# Design review of a minibinder against an Arcobacteraceae response regulator

This site on a response regulator from Arcobacteraceae asked a binder to cover exposed hydrophobic side chains while accommodating the polar and charged groups among them. Binding effects, like the structures behind them, were computed rather than measured and may be mistaken.

Target sequence: MYENLKNINILYVEDDEFIREQTATLLSVVFNKIHTAIDGQDGINKFNALNDEIHVVVTDINMPKISGIDMSKNIKSNVERDIPIIAISAYSQEDHILEDIADLFTFYLRKPTQIKDLIKSIGDAFELTR

Starting binder, 67 residues: QELSIGEQLEALMQRQRRFWEYLVRRYERSRRDGDDGDNDDESRKLKRRVAKSAEFLRANEGRFDDL

Predicted complex (target, then binder):
């Protein structure tokens, strides 16, 4: 179990209302603040507003309008610090897509995602960029 | 007396399962009323929530004792 999980603030981006609410509720038992976003643009807006408060970003890749990939590129282009981003994906379509995004995401999780695996990944990502 | 993190997660998962059971019953009632659940927006949303909730609950079965 990682120490200081209660010090970690998360931006969680998920377009499905049920999954977003239930996952955020479970994460809030373990971590400090869970900020949620309903799509990639909302994620960009909230990251820019909260900036230094966010320690780890968690995002679905496959979202309508702005994908988790496009959102993550925007977020990383706007900050000088190393912000760890965890991707959640139902399916990876092509190998070259994985190569193109290797620098964007600290970890990739496949759906269906167990909350235990997500908790571990967030803790690991925080430790890598601490 | 405070619940452990694992106990808190288990309690939340139990509440989510009970809510899912309610959604299943509501969907089954909607389907039996003659306006089948796939024919309007409310029934389609309910069917989707039932399926998403089942997927979520299935992925998170078990205990959280090691947290």

On the target, F18, I19, L26 and V29 shared a helix with polar Q22 and T25, with acidic D16 and E17 at its start. A second target segment presented P112, Q114, I115 and K116. The binder's first helix lay along target Q22, T25, L26 and V29, while its second helix and closing loop reached from target D16 and F18 to I115 and K116. Each variant carried substitutions in the best binder so far, called the parent.

1. Q16L/R63E was predicted to improve binding. On the first helix, binder Q16 had hydrogen-bonded to target Q22. Leucine gave up that bond but stayed against Q22 and reached target F18, a plausible hydrophobic gain. In the loop, position 63 kept its backbone hydrogen bond to target K116 despite the charge reversal. Neither substitution was tested alone, and both entered the parent.

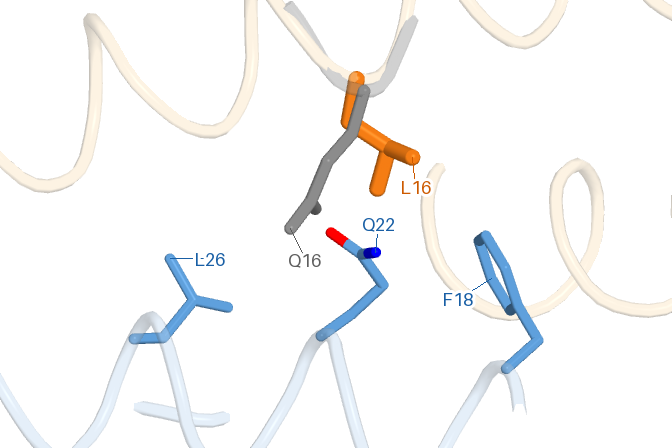
Q16L beside target F18, Q22 and L26, with the old side chain gray, the new one orange and target residues blue. These views use one predicted model apiece and draw its polar contacts as dashes; the description keeps to bonds found in a majority of the models.

2. M13W was predicted to impair binding and was dropped. The first-helix methionine had rested against target L26, whereas the tryptophan variant could not be placed reliably on the target. A rigid double ring may have been too bulky for a space that suited a flexible chain.

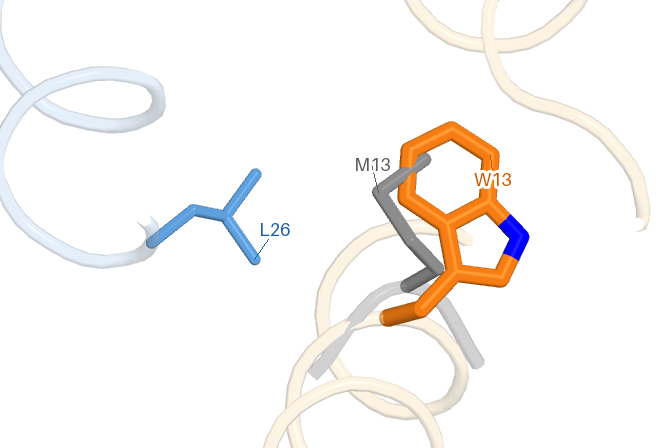
M13W shown with target L26.

3. With L12F, the prediction was impaired binding, so the parent kept leucine. That first-helix side chain had lain across target T25 and L26, and no dependable arrangement emerged for its replacement. Both residues are hydrophobic, which suggested a problem of size or shape.

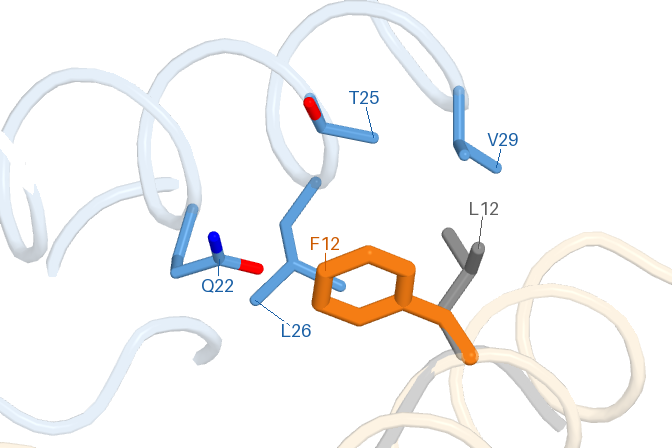
L12F near target Q22, T25, L26 and V29.

4. L9G/F56K/L67Q was predicted to impair binding severely and was rejected. In the parent, binder L9 had met target L26 and V29, binder F56 had covered target F18, I19, Q22 and L26, and binder L67 had touched target I119. Stripping hydrophobic groups from both helices and the loop left the complex without a credible model, and the blame could not be divided among the substitutions.

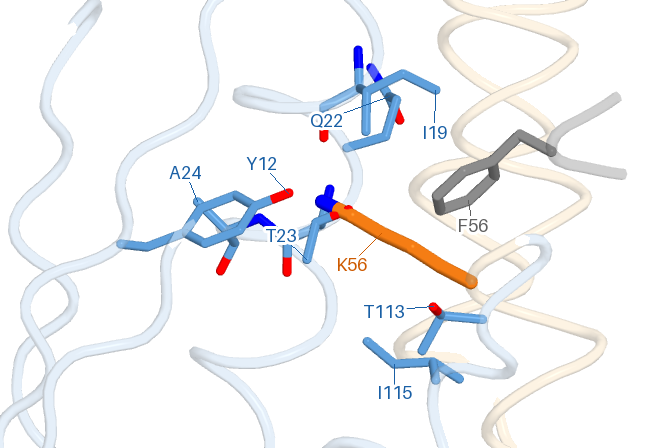
F56K laid onto the parent's pose, with target residues including I19, Q22, T23 and I115.

5. F56M was predicted to improve binding, and this variant became the parent. The second-helix methionine still met target I19 and Q22 but lacked the ring's contacts with target F18 and L26, and binder L16 moved off target Q22. These losses did not explain the gain. A flexible, nonpolar chain may simply have fitted more easily than the ring.

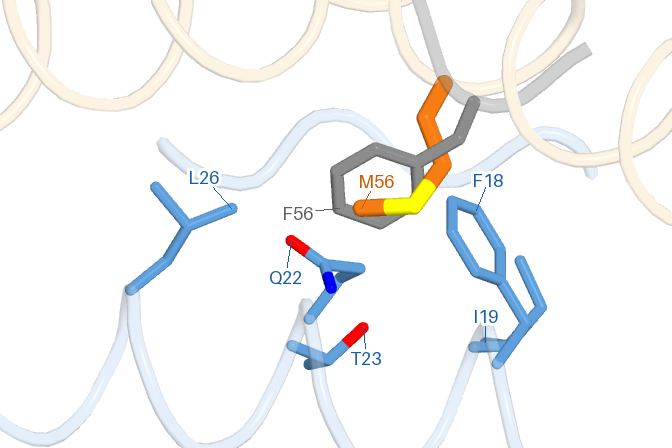
F56M among target F18, I19, Q22, T23 and L26.

6. K52H was predicted to impair binding, and the parent stood. On the second helix, histidine kept lysine's contacts with target F18 and I19 but lost target D16, whose negative charge may have favored lysine in this setting. The first helix shifted too: binder I5 gained target K6, V29 and V30, while binder Q8, L9 and L16 lost target V29, L26 and F18, respectively. The cost therefore need not have been local.

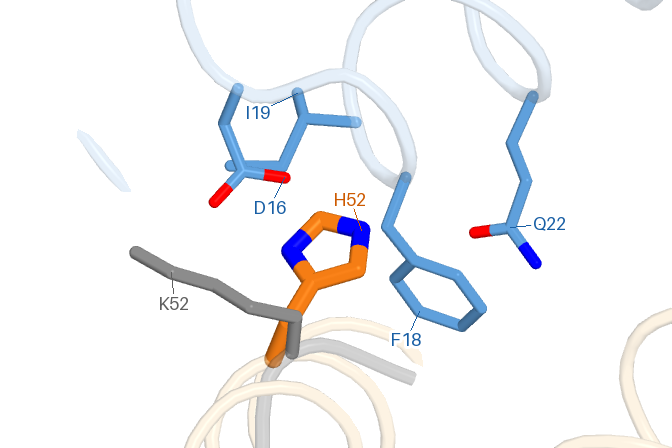
K52H alongside target D16, F18, I19 and Q22.

7. For E55N, the prediction was sharply impaired binding, and the variant was set aside. The second-helix glutamate had leaned on target P112, but the shorter asparagine found no lasting partner. Binder E63, F64 and L67 all lost their hold on target K116, while target Q114 gained a contact with binder E63 and a backbone hydrogen bond with binder A59. This rearrangement of the loop may have contributed to the large penalty.

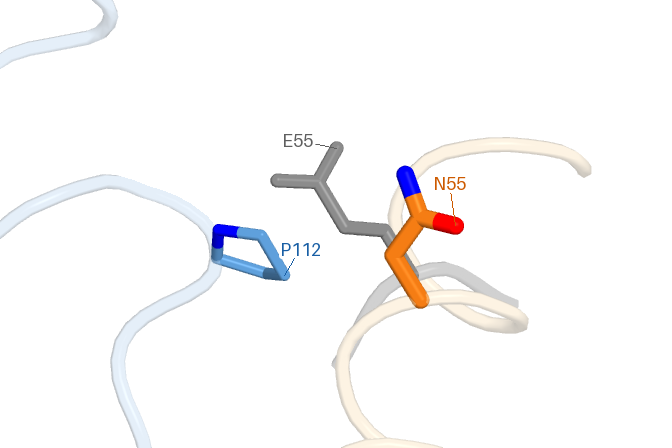
E55N shown with target P112.

8. Q8F was predicted to impair binding greatly and went no further. The first-helix glutamine had sat against target V29. Although valine is a reasonable neighbor for a hydrophobic ring, the variant had no well-defined position on the target, perhaps because the broad, rigid phenylalanine did not fit where a slender chain had.

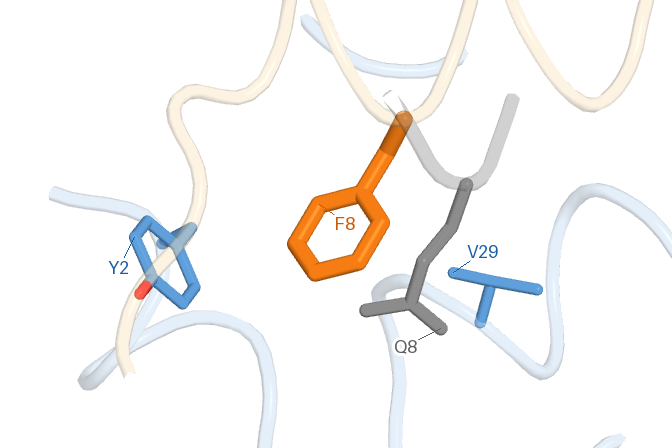
Q8F near target Y2 and V29.

9. R49K left predicted binding about the same and was not adopted. The second-helix arginine had formed a salt bridge with target E17. Lysine kept the charge but made no persistent contact, and binder K52 also slipped off target D16. The bridge apparently contributed little, as is common for ion pairs exposed to water.

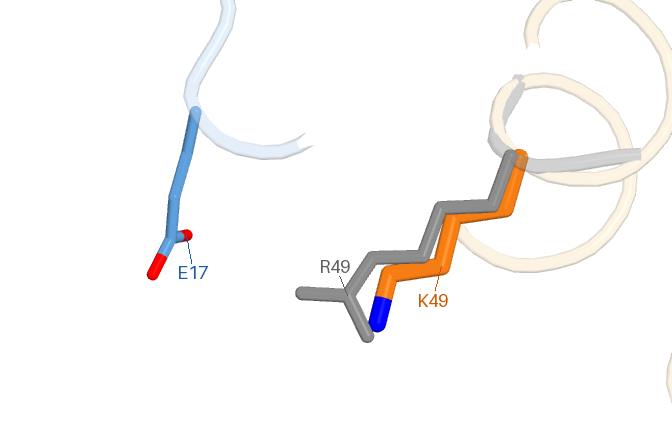
R49K shown with target E17.

10. I5T/K52R/N60F was predicted to impair binding heavily and was discarded. Binder I5 had only grazed target V29 and V30, binder K52 had met target D16, F18 and I19, and binder N60 had hydrogen-bonded to the backbone of target I115. The variant gave no trustworthy complex. A phenylalanine side chain cannot make that hydrogen bond, which made N60F a reasonable suspect, though an unproven one.

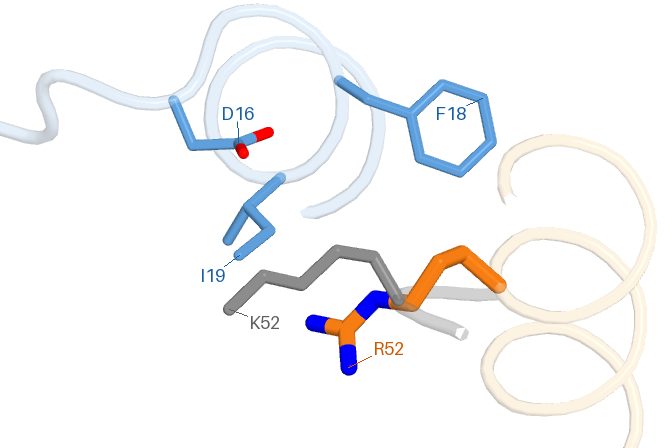
K52R beside target D16, F18 and I19.

11. F19V/D66S/L67F was predicted to leave binding essentially unchanged, so the parent was retained. Binder position 19 lost target F18, and serine at 66 gave up a salt bridge to target K116. The new terminal phenylalanine kept leucine's contact with target K116 and added target Y2 and I119. Elsewhere, binder E63 traded its backbone hydrogen bond to target K116 for a salt bridge, binder A59 gained a backbone bond to target Q114, and binder K52 left target D16. Gains and losses may have cancelled.

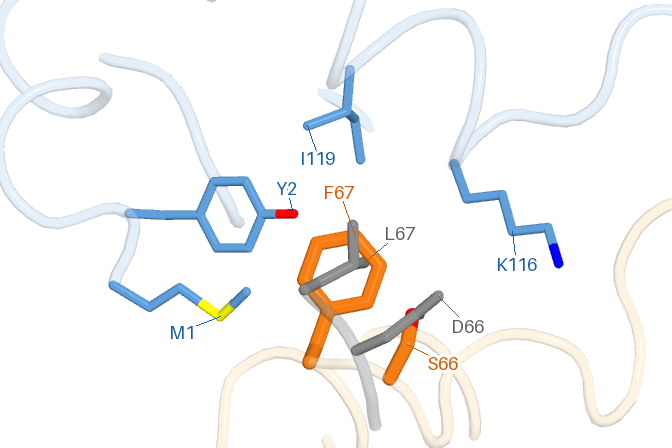
L67F and D66S with target M1, Y2, K116 and I119.

12. L9Y was predicted to impair binding badly, and leucine stayed. From the first helix it had nestled against target L26 and V29, whereas the tyrosine variant found no convincing placement. A larger ring tipped with a hydroxyl probably matched this aliphatic patch poorly in both shape and polarity.

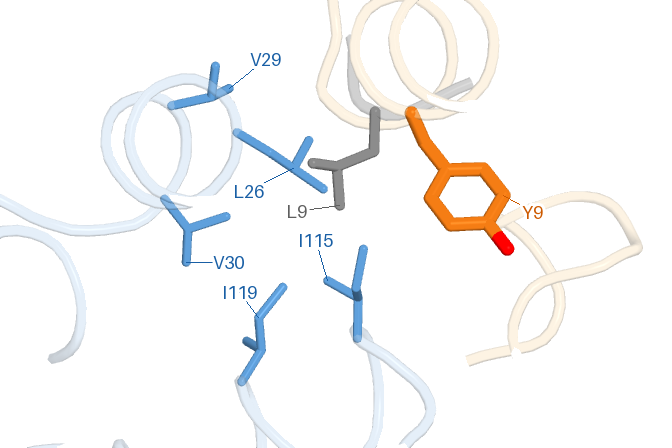
L9Y among target L26, V29, V30, I115 and I119.

13. With E63Q, binding was predicted to improve, and the substitution was carried forward. The loop glutamate's backbone hydrogen bond to target K116 gave way to glancing contacts with target Q114 and K116. Binder A59 gained a backbone bond to target Q114, while binder K52 and L67 lost target D16 and K116, respectively. The same A59 bond had appeared in variants 7 and 11 without a net benefit, so the contacts offered no clear explanation.

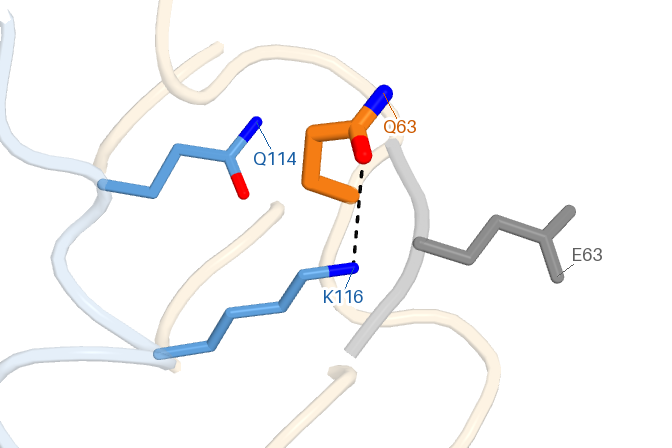
E63Q next to target Q114 and K116.

14. L9V was predicted to impair binding severely and was rejected. Leucine's fit against target L26 and V29 was replaced by an uncertain binding geometry. Valine is hydrophobic, but it is shorter and less favorable in a helix. Taken with the tyrosine result, this suggested that the position needed leucine's particular reach and shape.

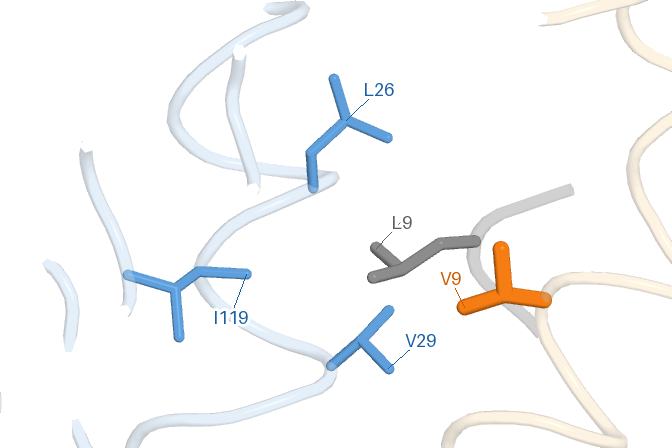
L9V superimposed on the parent's pose, with target L26, V29 and I119.

15. For I5A/M13K, greatly impaired binding was predicted, and neither substitution was kept. Binder I5 had touched target Y2 in this parent, and binder M13 had covered target L26. The variant could not be positioned with any certainty. Trimming one hydrophobic side chain or placing a charge beside the target's leucine could each have been costly.

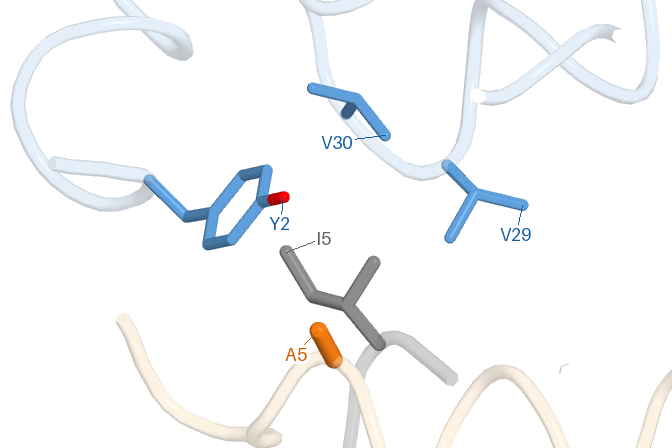
I5A overlaid on the parent's pose, with target Y2, V29 and V30.

16. E55Q/F64D was predicted to impair binding drastically and was dropped. Binder E55 had just brushed target P112, while F64 in the binder's loop had lain against target I115 and K116. No reliable complex emerged. Aspartate would be a poor cover for isoleucine, even with lysine nearby, but variant 7 had shown that position 55 was also sensitive, so either change could have been responsible.

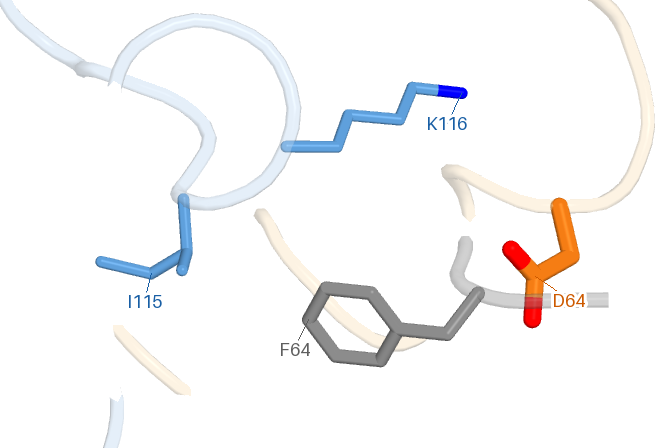
F64D placed on the parent's pose, with target I115 and K116.

17. D33N/R49D/K52H was predicted to improve binding, and all three substitutions joined the parent. Binder H52 kept lysine's contacts with target F18 and I19 and added a hydrogen bond to target D16. Binder D49 met target F18, though it sat near the like charge of target D16, and binder K45 took over arginine's salt bridge to target E17. Binder M56 lost target I19, and position 33 had no stable target contact before or after. Since K52H alone had fared worse in an earlier parent, histidine's value probably depended on its surroundings.

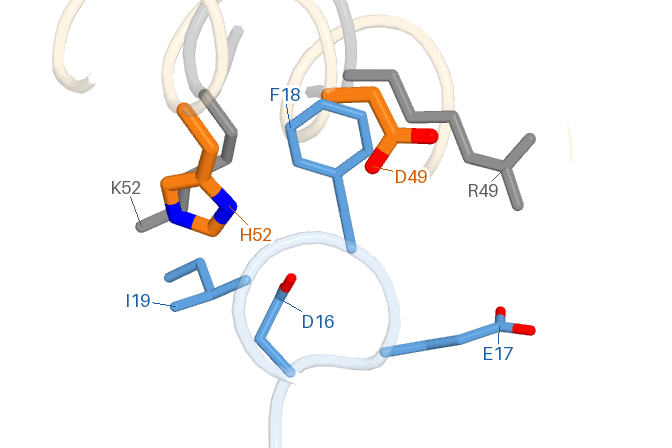
K52H and R49D beside target D16, E17, F18 and I19.

18. S53A made no appreciable difference to predicted binding, and serine was retained. Both side chains lay against target F18 from the second helix. The hydroxyl thus seemed dispensable, with either small residue able to sit beside the ring.

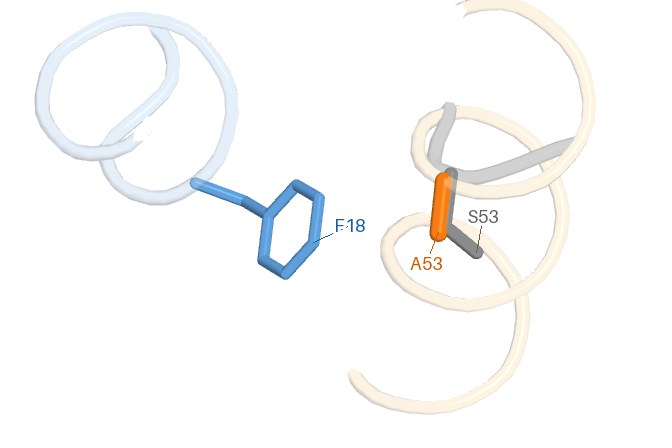
S53A shown with target F18.

19. I5L/Q8R was predicted to bind about as well as the parent and was not taken up. Binder I5 had skimmed target V29 and V30, whereas leucine settled against target Y2 and V29. Arginine at position 8 preserved glutamine's contact with target V29, plausibly through its flexible carbon stem. The fuller contact at position 5 brought no net gain in this pairing.

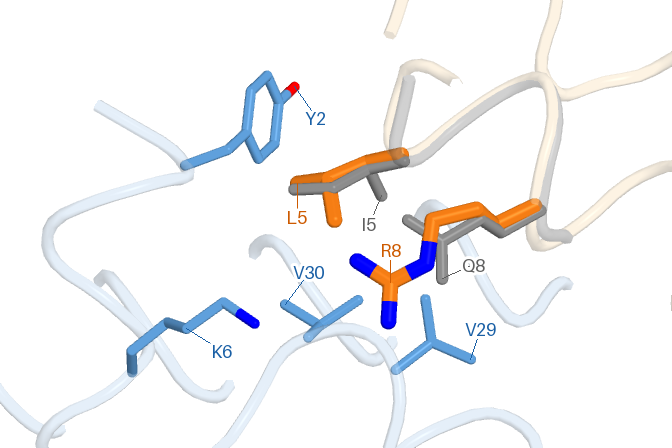
I5L and Q8R near target Y2, K6, V29 and V30.

The best design was variant 17, which differed from the start by Q16L/D33N/R49D/K52H/F56M/R63Q. It was predicted to bind far better than the starting design, and its interface was modelled with confidence.

Final sequence: QELSIGEQLEALMQRLRRFWEYLVRRYERSRRNGDDGDNDDESRKLKRDVAHSAEMLRANEGQFDDL

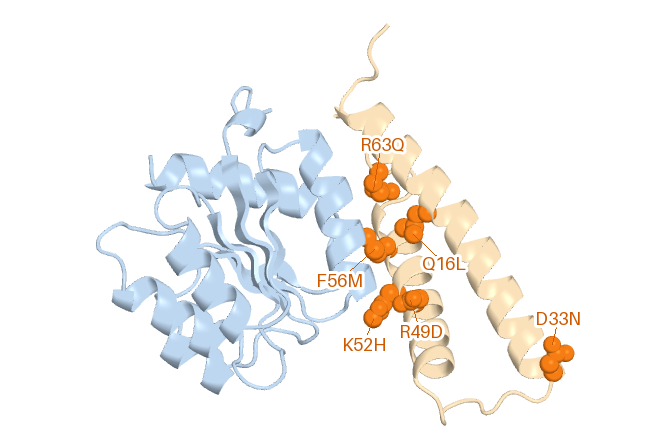
The final complex, with the target pale blue, the binder pale orange and side chains that differ from the start as orange spheres.

The predictions favored a closely fitted, aliphatic first helix, with binder L9, L12 and M13 covering target T25, L26 and V29, and binder L16 joining its neighbor F19 against target F18. They disfavored aromatic rings at binder positions 8, 9, 12 and 13, as well as the shorter valine at 9. Position 8 accepted a flexible polar chain, either glutamine or, alongside I5L, arginine.

On the second helix, the predictions preferred methionine to phenylalanine at 56, facing target Q22, and accepted serine or alanine at 53. The best model paired target D16 and E17 with binder R48 and K45 through salt bridges, and binder H52 hydrogen-bonded to target D16, although histidine was favored only in combination with D33N/R49D. Near target P112, glutamate at 55 was strongly preferred to asparagine.

Around target I115 and K116, the favored design kept binder N60 bonded to the target backbone and binder F64 as hydrophobic cover, though neither was tested alone. Neutral glutamine at 63, which made a backbone hydrogen bond to target K116 in the final model, was preferred to glutamate. Overall, the predictions favored preserving the size and shape of the hydrophobic contacts around target L26 and V29, and gave little reason to add bulk or charge merely because a possible partner lay nearby.